Shaping a nanobody against a RelE/ParE family toxin

A tyrosine on a β-strand, offering both its ring and its backbone, is the most distinctive residue of this site, which also spans helices and loops. The target is a type II toxin-antitoxin system RelE/ParE family toxin from Bacteroidota. All structures and binding effects described here are computed predictions, not laboratory measurements.

Target sequence: MEQKPKFQVVYMQEAIEFLQSLNEKVRDKIAYNIGKSMLVLDKELFKKLDNTDIWEFRTIYNGMAYRLLAFWDTDTDTLVVATHGFTKKSQKTPPKEIAKAQEIRKKYFNSKNK

Starting nanobody: QWQLVESGGGLVQAGGSLRLSCTASGFTFGLFLMAWYRQTAGNEREWVAFINQVGQTDYAKSVKGRFTISRDNAKNTVYLQMNSLKPEDTAVYYCATVNGVNPDRFEILYWGQGTPVTVSS

Predicted starting complex, target first:
Amino acid sequence: MEQKPKFQVVYMQEAIEFLQSLNEKVRDKIAYNIGKSMLVLDKELFKKLDNTDIWEFRTIYNGMAYRLLAFWDTDTDTLVVATHGFTKKSQKTPPKEIAKAQEIRKKYFNSKNK
Amino acid sequence: QWQLVESGGGLVQAGGSLRLSCTASGFTFGLFLMAWYRQTAGNEREWVAFINQVGQTDYAKSVKGRFTISRDNAKNTVYLQMNSLKPEDTAVYYCATVNGVNPDRFEILYWGQGTPVTVSS
């Protein structure tokens, strides 16, 4: 039976730049995990951050935690927009990264109204 | 640097088949939707097919049923199997790395160099 994805992913330029900065093996793991998240929702791989409209793609590789923040664009099918990424050094997603993603989301939807 | 290199083009008679390949270097193929475009002399590039990160595909009406796109993420390669070729399929074929979900509004992140295909009658 052919599996149907639950959403599609597009990347903002800053997310692309983050991915470009990583070595190939890390990018491969991230790509695998994003692909898996598109088929099956798994909170270990793709999770909504509490009290926000921001979601987080999650990858662990060689003990390092890599995060790509994102939001849903419900105006166009089930589309997820990846805003930017970072390497996580603490247990909690830093509030500054969440705020950055929220600002990018706001600008994204404002630009669609033009 | 990130590169896309197409191969497999050439001269073929109408009704024949060709298989195009496009190999990426310097980036991870599995992150992106990949597409084939083609360009005839004097015209703009037109979308032919896409395949998303998980293998879901779609095709332009003019090639549906004759062309098949596929990808091998382990080899960073996308393929276009072209069957039942017509002279109208003569073009330079380009692969592309794409942001987007709708061919009308794809943002092309990176183009390949192109591989020419000629279909004789």

Numbering is sequential along each chain, not by an antibody scheme. At the start, binder residues L31 and N99 hydrogen-bond to the backbone of that tyrosine, target Y11, while binder F32 rests against it. The starting design is the first running best.

1. Could you say, please, whether N99->R is a favourable replacement? No, it is predicted to be very unfavourable. This CDR3 asparagine lies against target Y11 and hydrogen-bonds to its backbone, whereas the arginine variant cannot be placed reliably on the toxin. Arginine also donates hydrogen bonds, but is probably too long to make this one.

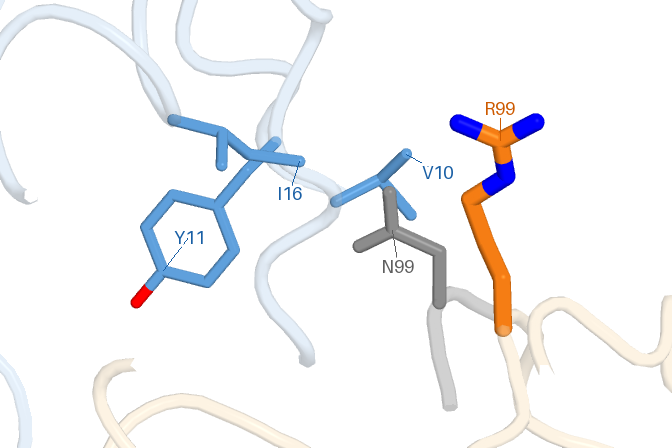
N99->R beside target V10, Y11 and I16, with the old side chain gray, the new one orange and target residues blue. The close-ups each come from a single predicted structure, whose polar contacts are dashed; a bond that most other predictions lack is treated as absent in the text.

2. Is complex formation favoured or disfavoured by L31->W? Strongly disfavoured, in the prediction. Besides its backbone hydrogen bond, this CDR1 leucine nestles against target helix residues L19 and A31. Tryptophan yields no dependable arrangement of the complex, which suggests that its rigid rings do not fit the space.

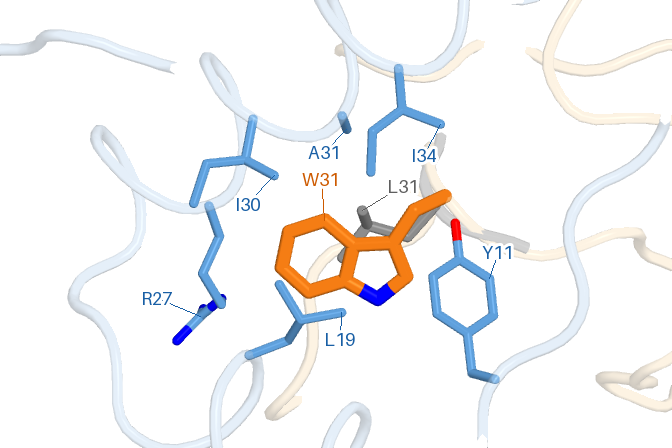
L31->W among target Y11, L19, R27, I30, A31 and I34.

3. Consider G100->A. Does it raise, lower or preserve binding? It lowers predicted binding. Glycine and alanine at this CDR3 position both just graze target V10, so the contacts do not explain the loss. The loop may need a backbone shape that glycine adopts most easily.

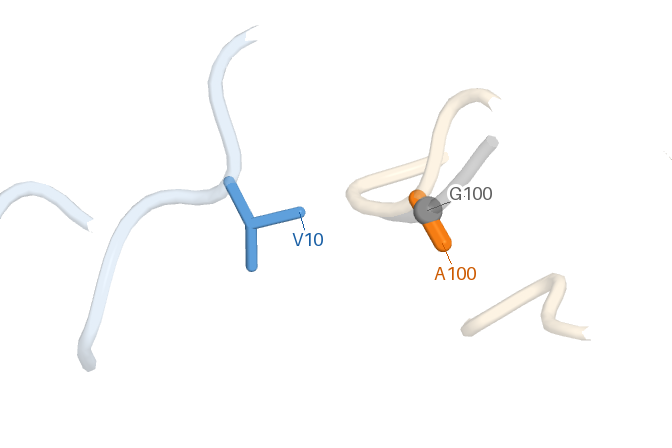
G100->A next to target V10.

4. Is the binder improved by G100->V? It appears not; modelled binding worsens sharply. Where glycine brushes target V10, valine leaves the nanobody's position uncertain. Branching so near the backbone probably strains or crowds the loop.

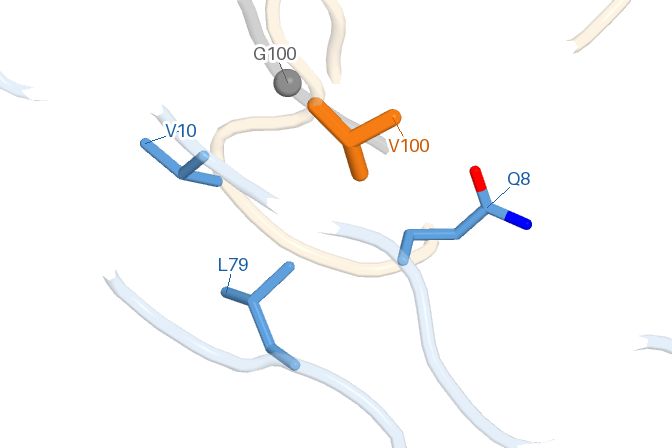
G100->V with target Q8, V10 and L79.

5. What verdict describes the predicted binding consequence of G100->S? Decline. Glycine's faint contact with target V10 gives way to a complex too uncertain to interpret. Since small, branched and polar side chains all do worse, having any side chain here may be the problem.

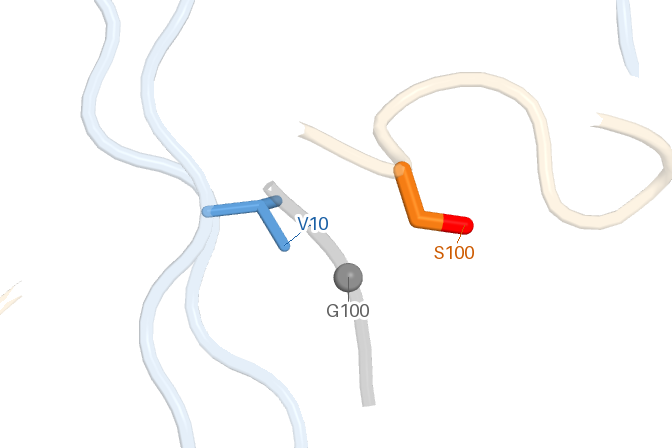
G100->S near target V10.

6. Should we expect L33->A to leave binding intact, or change it? Change it for the better, by prediction, and this variant becomes the running best. Neither residue at this CDR1 position keeps contact with the toxin, and binder T28 loses its close fit against target D28. The contacts do not account for the gain, though a smaller residue might help the loop settle.

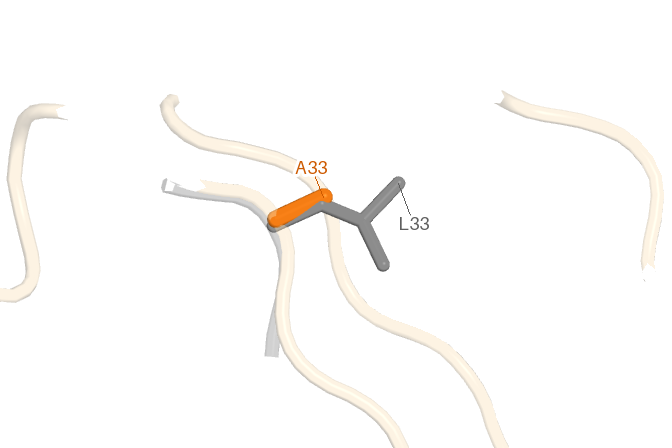
L33->A, with no target residue near enough to be drawn.

7. With A33 in place, might I ask whether N99->Y is favourable? No, the computed effect is severely unfavourable. Asparagine touches target V10 and Y11 and bonds to the latter's backbone; with tyrosine, no trustworthy complex emerges. A bulky ring presumably cannot reproduce that close polar fit.

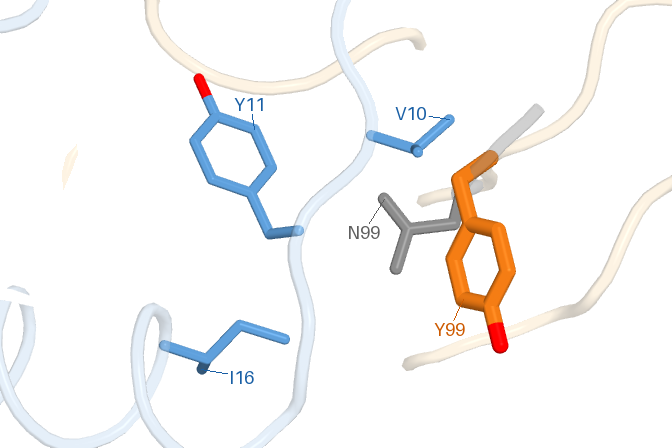
N99->Y laid onto the earlier design's pose, beside target V10, Y11 and I16.

8. Does L31->I favour or disfavour complex formation? It is predicted to disfavour it. Isoleucine keeps the backbone hydrogen bond and the contacts with target L19 and A31, and also leans on target Y11 and R27. Meanwhile, binder framework residue W2 loses target I16. Extra contacts need not mean a better fit: leucine's shape seems to seat the binder better.

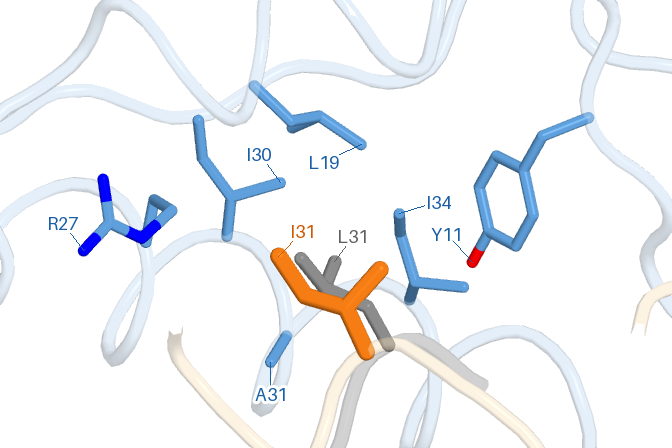
L31->I among target Y11, L19, R27, I30, A31 and I34.

9. Take F32->G. Does it raise, lower or preserve binding? It greatly lowers computed binding. In the running best, this CDR1 ring lies against target Y11 and I16, and without it the nanobody finds no convincing position. Glycine likely gives up hydrophobic contact and may also loosen the loop.

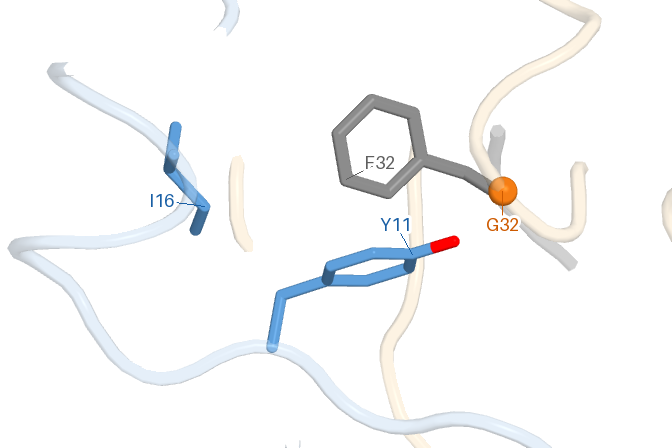
F32->G beside target Y11 and I16.

10. Does F32->S improve the binder? Apparently not; predicted binding is far worse. The phenylalanine's fit against target Y11 and I16 again gives way to an unresolved complex. Serine is less flexible than glycine, so the missing ring is the likelier cause of both losses.

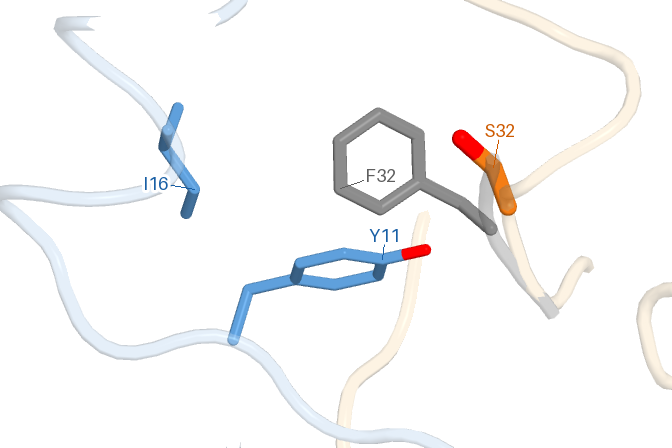
F32->S laid onto the earlier design's pose, with target Y11 and I16.

11. What does Y110->K bring to predicted binding? Improvement, so it joins A33 in the running best. This CDR3 tyrosine only skims target Q20, and lysine makes no lasting contact with the toxin. No new interaction explains the gain; a flexible, charged residue may simply suit the edge of the interface.

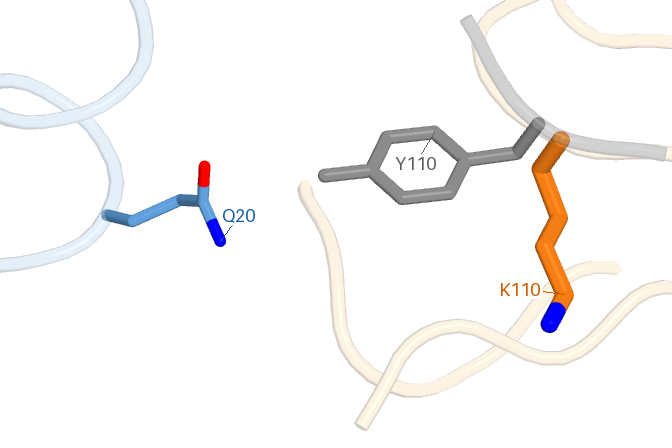
Y110->K near target Q20.

12. Would you expect Q53->M to leave binding intact, or change it? Change it for the worse, as modelled. The CDR2 glutamine rests on target M38. Methionine keeps that contact and reaches target V9, but binder N99 loses touch with target V10. The new hydrophobic contact may come at the expense of the CDR3 fit.

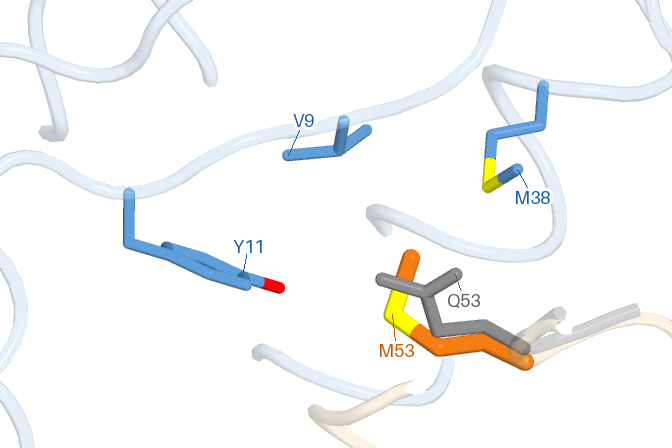
Q53->M with target V9, Y11 and M38.

13. Could you tell me whether N99->M is favourable? No, it is expected to be highly unfavourable. Asparagine meets target V10 and bonds to the backbone of target Y11, while the methionine variant has no reliable placement. Methionine is flexible and uncharged, yet fares as arginine and tyrosine do, pointing to a need for the short amide.

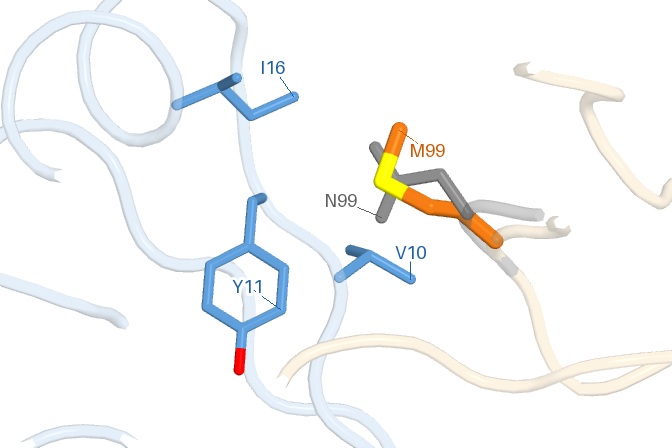
N99->M beside target V10, Y11 and I16.

14. Is the complex favoured or disfavoured by F29->I? Favoured, in the prediction, and the running best takes it on alongside A33 and K110. Neither side chain steadily touches the toxin. However, binder L31 now reaches target I30, and binder R105 forms a salt bridge with target D77. The benefit is plausibly indirect, through the shape of CDR1, where this residue sits.

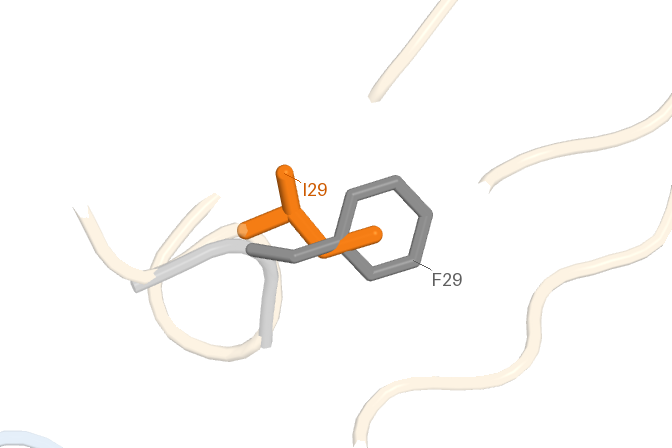
F29->I, with no target residue close enough to appear.

15. Consider R105->T. Does it raise, lower or preserve binding? It roughly preserves predicted binding, and the running best keeps arginine. Threonine at this CDR3 position gives up the salt bridge with target D77 and finds no steady partner. Binder V101 gains target L79, while binder N52 loses its snug contact with target Q8. Either the salt bridge contributes little or these changes offset one another.

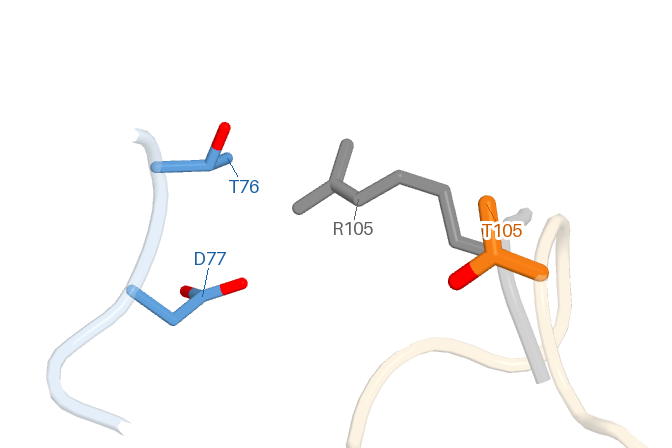
R105->T near target T76 and D77.

16. Is the binder improved by G30->Y? It appears not; modelled binding falls steeply. This CDR1 glycine scarcely meets target A31, whereas tyrosine presses on target G35 and the nanobody shifts. Binder L31, Q53 and V54 gain target I34, Q8 and F7, respectively. But binder T28 loses its hydrogen bond and packing with target R27, and binder L31 leaves target L19. The ring seems to lever CDR1 out of place.

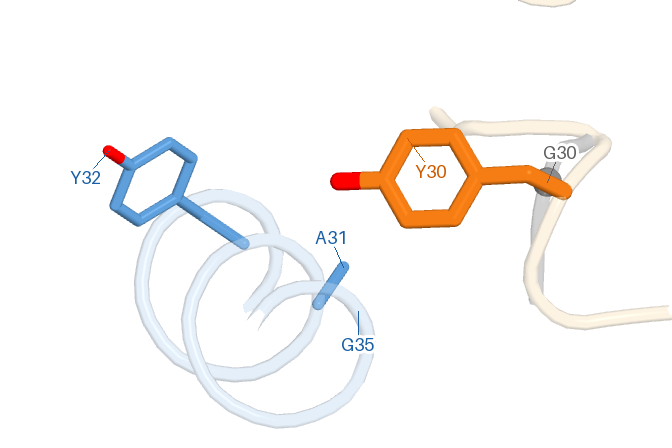
G30->Y with the old binder laid onto the new pose, beside target A31, Y32 and G35.

The best design overall carries F29->I/L33->A/Y110->K. It is predicted to bind far better than the starting nanobody, with a confidently modelled interface.

Final nanobody: QWQLVESGGGLVQAGGSLRLSCTASGFTIGLFAMAWYRQTAGNEREWVAFINQVGQTDYAKSVKGRFTISRDNAKNTVYLQMNSLKPEDTAVYYCATVNGVNPDRFEILKWGQGTPVTVSS

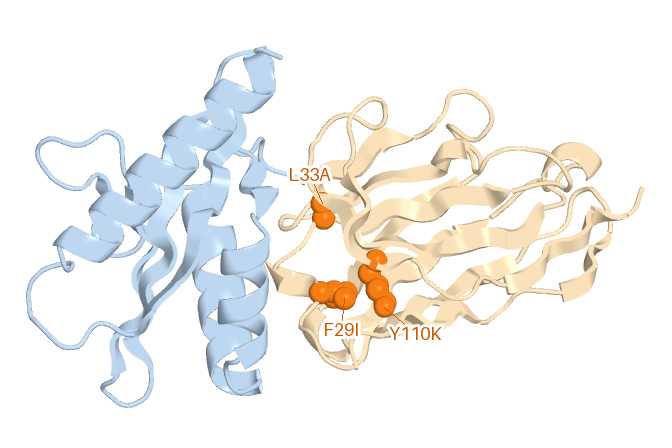
The whole final complex, with the target pale blue, the binder pale orange and the side chains from F29->I/L33->A/Y110->K as orange spheres.

So what does this target want? Around target Y11, the predictions favour a binder with leucine at 31 against the hydrophobic helix surface, an aromatic ring at 32, and a short hydrogen-bonding amide at 99. They prefer glycine at binder positions 30 and 100, and glutamine over methionine at 53. Binder W2, T28, N52, V54 and L109 add surrounding contacts, though their preferences are untested, while the salt bridge from binder R105 looks dispensable.

The predictions argue against enlarging or reshaping the central side chains, removing the ring, or filling either glycine position. The gains they favour lie at binder positions without steady target contact: isoleucine at 29, alanine at 33 and lysine at 110.